The target is 5-formyltetrahydrofolate cyclo-ligase from Corynebacterium matruchotii: MRAARTALSPEARAERDAAVVAAVTTLVRDRSWSRVAAYAPMAREPGGSLLVPALARLTTELWLPTCRPGRMLRWGRYTGPESVCAGMWGILEPRDAPQESDFLGSLDGVFVPAIAVDDQGFRLGQGAGFYDRALAGCAAPTVAVVYASEIMPVPHEPHDVMLDIIVSDG

The starting design is a 77-residue minibinder: MSREERIDELLDKAIEDPRKLTREDIRELAEEYPEQFEGKEEEFWEAVEEAKRNGRYPESSEIGKLFAELLHALLFR

Computed backbone of the complex, before any changes:
Amino acid sequence: MRAARTALSPEARAERDAAVVAAVTTLVRDRSWSRVAAYAPMAREPGGSLLVPALARLTTELWLPTCRPGRMLRWGRYTGPESVCAGMWGILEPRDAPQESDFLGSLDGVFVPAIAVDDQGFRLGQGAGFYDRALAGCAAPTVAVVYASEIMPVPHEPHDVMLDIIVSDG
Amino acid sequence: MSREERIDELLDKAIEDPRKLTREDIRELAEEYPEQFEGKEEEFWEAVEEAKRNGRYPESSEIGKLFAELLHALLFR
Repeated sequence: MRAARTALSPEARAERDAAVVAAVTTLVRDRSWSRVAAYAPMAREPGGSLLVPALARLTTELWLPTCRPGRMLRWGRYTGPESVCAGMWGILEPRDAPQESDFLGSLDGVFVPAIAVDDQGFRLGQGAGFYDRALAGCAAPTVAVVYASEIMPVPHEPHDVMLDIIVSDG
Repeated sequence: MSREERIDELLDKAIEDPRKLTREDIRELAEEYPEQFEGKEEEFWEAVEEAKRNGRYPESSEIGKLFAELLHALLFR
């Protein structure tokens, strides 16, 4: 049973997003991560528009995803606003995405979106499973980025991959 | 063609250009991913139709924002 938390005012959501980014910042600094992959959050996703600029300031390499046929993610490096474009639908994507997902294991950490995550790290994904395919066998530490209200029991199979770290606004 | 192959074709079409999705394509995607569509299948179709007529999506409207969120949830997660 999922309560709709979407009734939060824009100000309340901005506060939560700032807190999410602060937690991400603490993690990156505490672990001395310099090369990471992340995502560009939509307005209703944790971190909102604050996440990418913050990670860009904290790291030497920031990689962002774009979708390709076959449920594949490809990865392109973020080097500032000119390295990305709003795609046809306003979704921020790297202009060039030469890396397949198997390179993710070479990074210090991978920030992963989720609708929900449980306290063991099993995530409830969205949609067509692009991240499930990208993260299969990923050797790099994986980080769920969620709002604290989204840490809840998640159904899973015995073989499902667990995300390694959970970061939230609380 | 298997159902999985059909859904793959629809996803590839949405990646290439969501304006190419037909009403039936959207119905099939909504049946496969009901959580993402959550009863807003018709609104998604309306946004696609407007985009076909105008050559672009109405980025600043409520329906355009909803469409971007639905497409993002479907493709990027």

The site consists largely of target loops, which offer hydrophobic side chains (M42, M88, W89, I91), charged ones (E45, R71, E93) and a glycine-rich stretch from G125 to A128. The binder meets it mainly with helices 1 and 4. All structures and outcomes here are computed, and none has been checked by experiment. Each mutant is made from the current lead, initially the starting design.

## Mutant 1: L11A/L71R/H72I

With L11A/L71R/H72I, predicted binding comes out far weaker than for the current lead. In the lead, binder L11 rests on target R71 and A128, binder L71 on target W89, and binder H72 hydrogen-bonds to target E45. The mutant cannot be placed reliably, so lost packing and an ill-suited charge are only plausible causes.

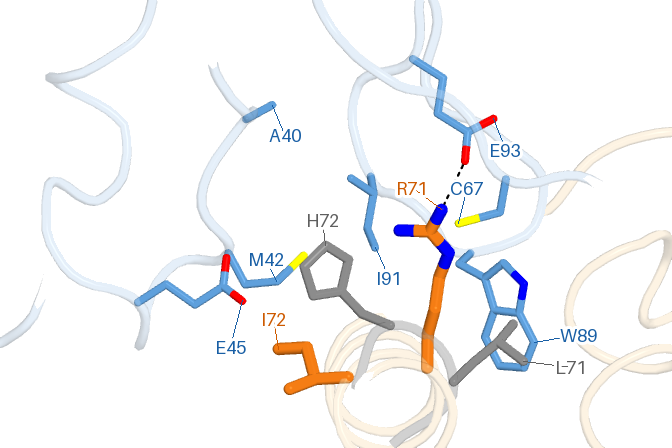
H72I and L71R near target M42, E45 and W89, with old side chains gray, new ones orange and target residues blue. These views use one predicted model apiece and draw its polar contacts as dashes; the text counts only contacts that most of the models share.

## Mutant 2: I7Y/D12E/L71V

I7Y/D12E/L71V is predicted to weaken binding greatly. In the lead, binder I7 grazes target R71, and binder D12 hydrogen-bonds to the backbone of target G70. Longer side chains may fit poorly here, and valine may fall short of target W89, but no dependable complex emerges to check either idea.

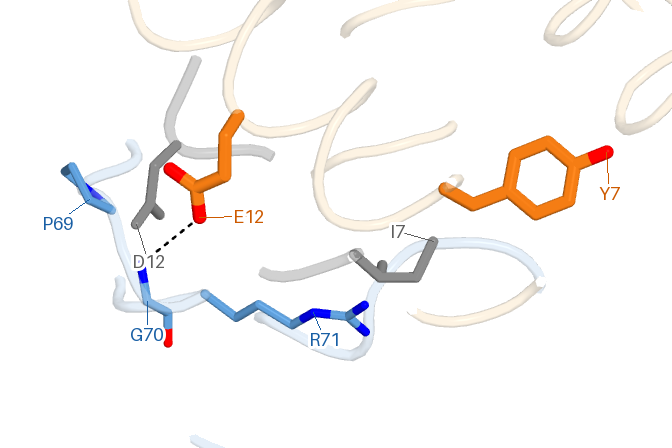
D12E and I7Y beside target P69, G70 and R71.

## Mutant 3: Y33F/Y57P/F76Y

With Y33F/Y57P/F76Y, the binder is expected to bind more tightly, and this becomes the current lead. Binder Y76 keeps the phenylalanine's contacts with target T66, C67 and I91, adds P65 and L73, and hydrogen-bonds to E93 and the C67 backbone. Binder F33 gives up the hydrogen bond to target R71, while binder P57 still lies against target M88 and W89. Y76 is the likeliest contributor, though the replacements are not separated.

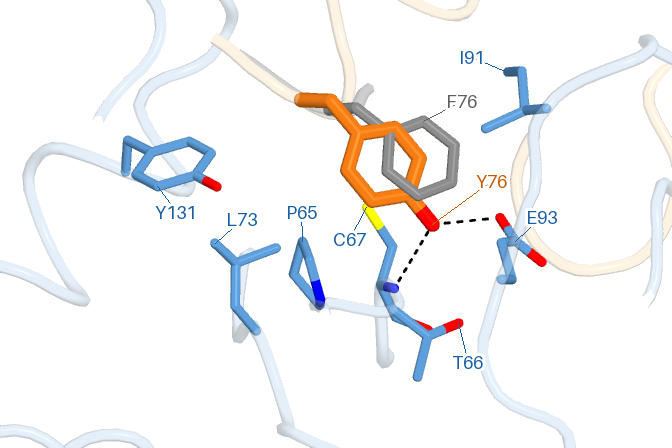
F76Y among target P65, C67, L73, I91 and E93.

## Mutant 4: F67Y/E69M/L75F

With F67Y/E69M/L75F, modelled binding comes out weaker than for the current lead. Binder position 67 still meets target W89, position 75 still meets target C67 and F130, and position 69 stays marginal. Binder R77 loses target G125, but such similar contacts do not explain the decline.

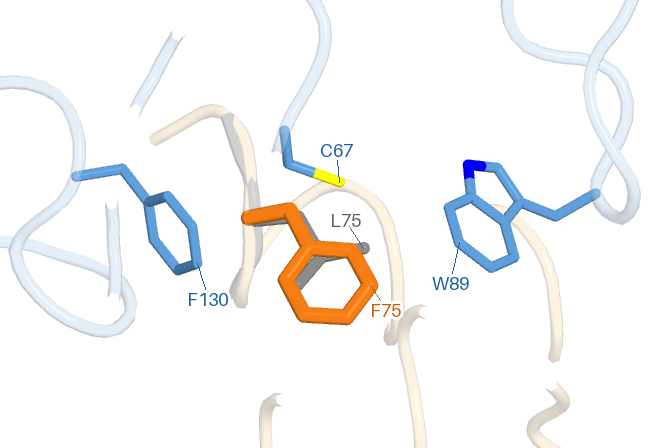
L75F beside target C67, W89 and F130.

## Mutant 5: A73G

A73G improves predicted binding and is carried forward. Either residue on helix 4 only brushes target Q126 and G127, while binder Q36 gains a hydrogen bond to target R2. Removing the methyl group may let the binder settle better, although the local contacts show no change.

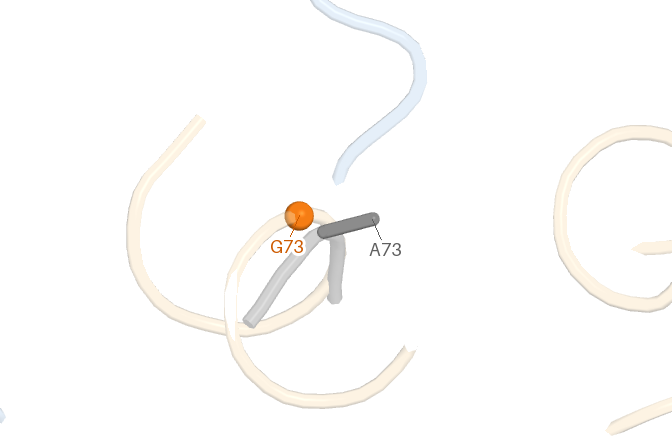
A73G, with no target residue close enough to draw.

## Mutant 6: F33A/E69N/R77Q

With F33A/E69N/R77Q, the binder is expected to bind far less tightly. Binder F33's contact with target A128 disappears, as do the salt bridges from binder E69 to target R44 and from binder R77 to target E45. Glutamine still hydrogen-bonds to E45 but lacks arginine's contacts with target I115 and G125. Both charge pairing and packing may matter.

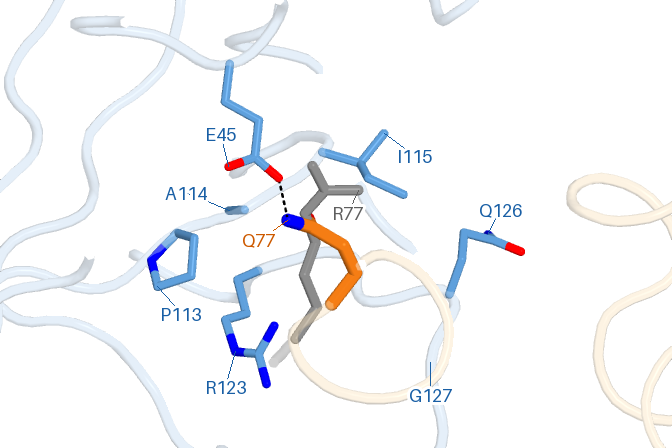
R77Q near target E45, I115 and R123.

## Mutant 7: F37L/W45Y/P57Y

With F37L/W45Y/P57Y, computed binding comes out far weaker than for the current lead. Binder positions 37 and 45 make no lasting target contact, and position 57 keeps target M88 and W89. However, binder A51 and F67 lose hold of W89, so the replacements may disturb the binder's own packing.

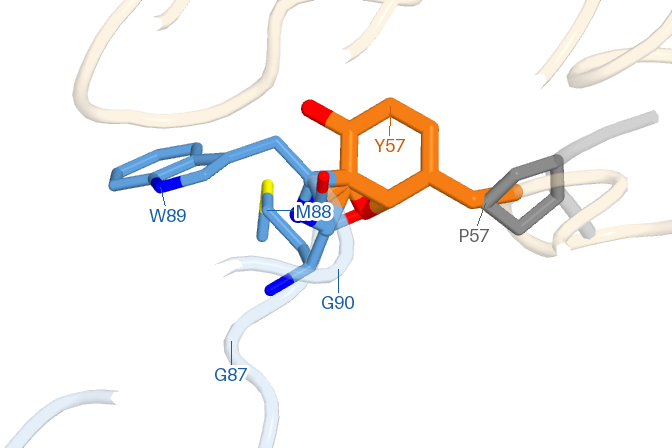
P57Y against target M88 and W89.

## Mutant 8: D8R/H72L/Y76L

D8R/H72L/Y76L sharply weakens predicted binding and leaves the binder's placement uncertain. Binder D8 had formed a salt bridge with target R71, which arginine would probably repel. The leucines replace rings that had rested on target I91, and leucine cannot supply tyrosine's side-chain hydrogen bonds.

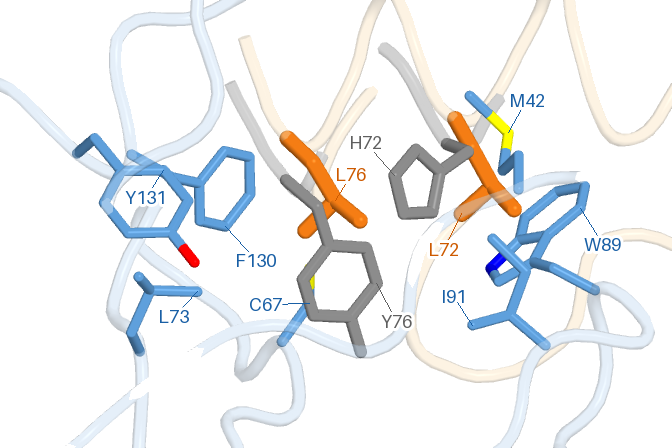
Y76L and H72L near target M42, C67 and I91.

## Mutant 9: A47E/V48F/H72W

With A47E/V48F/H72W, the binder is expected to bind less tightly. Neither new residue on helix 3 steadily touches the target. Binder W72 keeps target I91 but trades M42 for M88, whose backbone it hydrogen-bonds. Binder A51 and P57 lose target W89, suggesting that the added bulk displaces useful contacts.

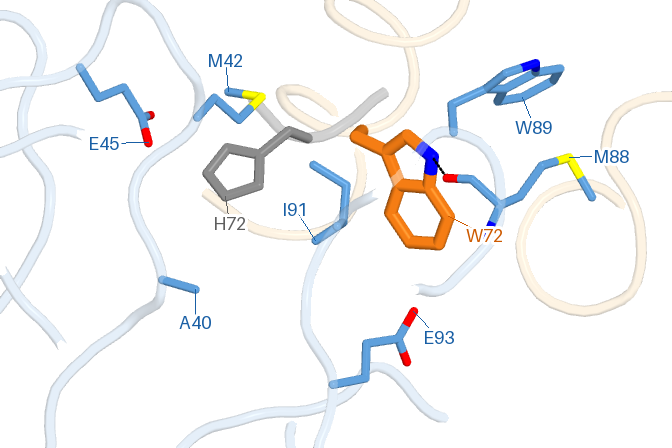
H72W among target M42, M88, W89 and I91.

## Mutant 10: L11W/F33Y/A47G

With L11W/F33Y/A47G, predicted binding comes out much weaker than for the current lead. Binder W11 retains target R71 and A128, binder Y33 adds target G127, and binder G47 loses a faint contact with target W89. Elsewhere, new contacts form with target R71 and Q126, but binder Q36 and E38 release target R2. The large tryptophan may tilt the binder.

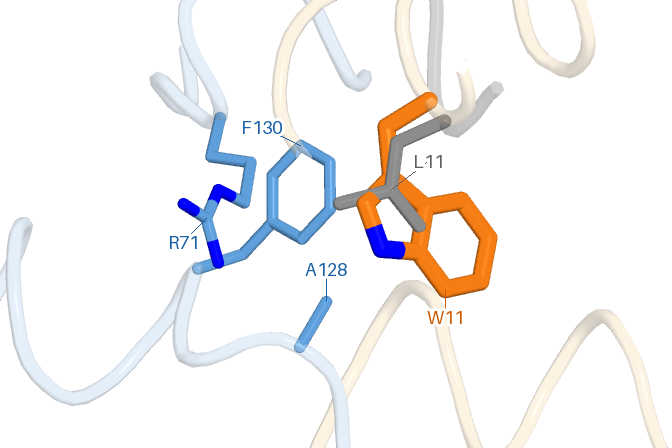
L11W beside target R71, A128 and F130.

## Mutant 11: Q36K

Q36K weakens modelled binding. Glutamine in this binder loop hydrogen-bonds to target R2 through both side chain and backbone. Lysine keeps a bond to the backbone of target Q126 but loses those to R2 and brings a positive charge beside it, so repulsion probably adds to the cost.

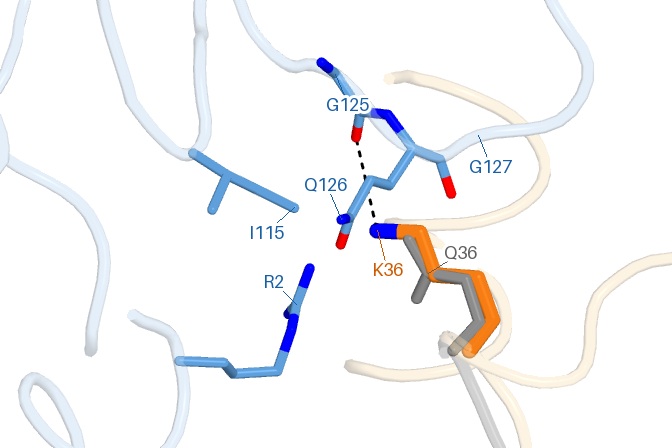
Q36K near target R2 and Q126.

## Mutant 12: E35D/E59R/A68Q

With E35D/E59R/A68Q, the binder is expected to bind more tightly, and all three replacements join the current lead. Where binder A68 simply touched target W89, Q68 hydrogen-bonds to its backbone and reaches target M42. Binder D35 settles against target Q126, while binder R59 makes no steady contact. The new hydrogen bond is an attractive explanation, but it is not tested alone.

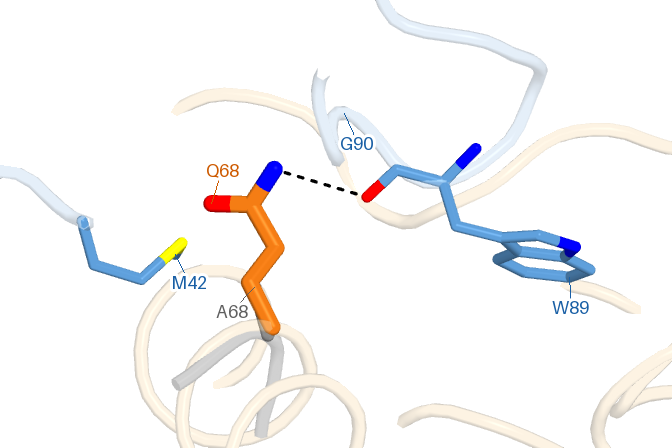
A68Q beside target M42, W89 and G90.

## Mutant 13: F67L/G73Q/L74W

F67L/G73Q/L74W is predicted to weaken binding severely, and no trustworthy complex results. In the lead, binder F67 touches target W89, and binder L74 shares a backbone hydrogen bond with target A128. Enlarging positions 73 and 74 may block that close approach, consistent with the earlier preference for glycine over alanine.

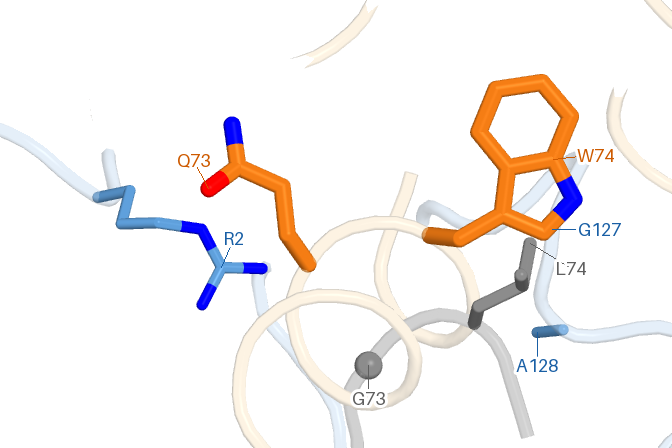
L74W and G73Q near target R2, G127 and A128.

## Mutant 14: Y76M

With Y76M, computed binding comes out weaker than for the current lead. Methionine keeps only target P65 and C67, losing T66, L73, I91 and E93 along with the hydrogen bonds. This single replacement suggests that the pocket prefers a rigid ring with a polar tip to a flexible hydrophobic chain.

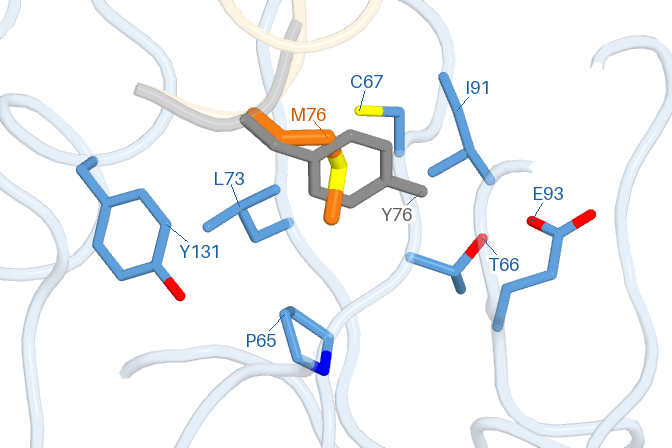
Y76M among target P65, C67, I91 and E93.

## Mutant 15: L70F/L71P/L75V

With L70F/L71P/L75V, the binder is expected to bind far less tightly. Binder F70 has no steady partner, P71 keeps target W89 but loses target I91, and V75 adds W89 to its neighbours. The whole binder shifts, perhaps because proline, which lacks a backbone amide hydrogen, distorts helix 4.

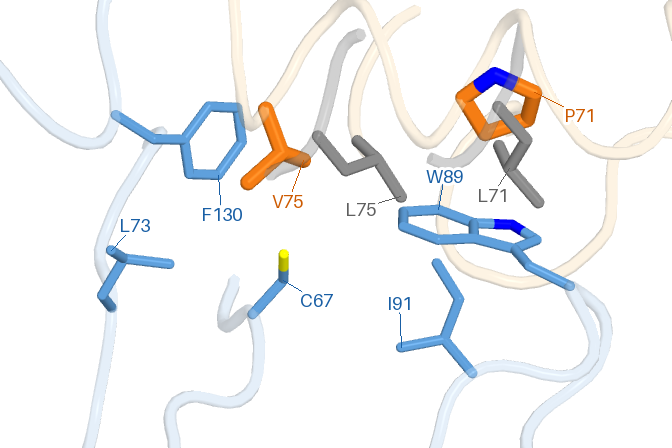
L75V and L71P near target C67, W89, I91 and F130.

## Mutant 16: R19Y/E38H/Y76F

R19Y/E38H/Y76F weakens predicted binding. Binder Y19 keeps target M88 but loses W89, and binder H38 forfeits the salt bridge to target R2. Binder F76 retains most of the pocket contacts but none of the hydrogen bonds. This agrees with a role for the tyrosine hydroxyl, though the other replacements may share the cost.

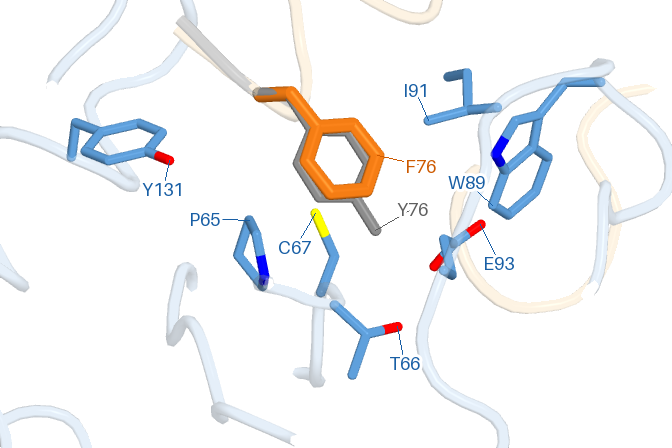
Y76F among target T66, C67, I91 and E93.

## The resulting design

The best design is mutant 12, which carries Y33F/E35D/Y57P/E59R/A68Q/A73G/F76Y. Its interface is modelled with confidence, and its predicted binding is far stronger than that of the starting design.

Its sequence is: MSREERIDELLDKAIEDPRKLTREDIRELAEEFPDQFEGKEEEFWEAVEEAKRNGRPPRSSEIGKLFQELLHGLLYR

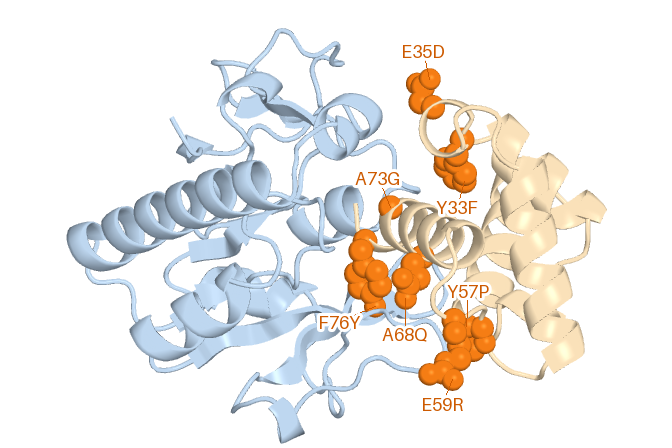
The final complex, with the target pale blue, the binder pale orange and the side chains that differ from the start as orange spheres.

The predictions favor an interface built around binder helix 4. Tyrosine at 76 fills a pocket while hydrogen-bonding to target E93 and the C67 backbone. Hydrophobic F67, L71 and L75 cover target W89, I91 and F130, and polar Q68 and H72 lie against target M42. Glycine is preferred at 73, next to the backbone bond between binder L74 and target A128.

Around this core, binder L11, I15, F33 and P57 supply further nonpolar contact. The target's arginines appear to suit acidic or neutral polar partners: binder D8 for target R71, and binder Q36 and E38 for target R2. Binder R77 pairs with target E45.

Single replacements argue against lysine at 36, alanine at 73 and methionine at 76. With less certainty, because the changes come in groups, the predictions also disfavor breaking the salt bridges, putting proline in helix 4, and adding bulk at binder positions 11 and 72 to 75.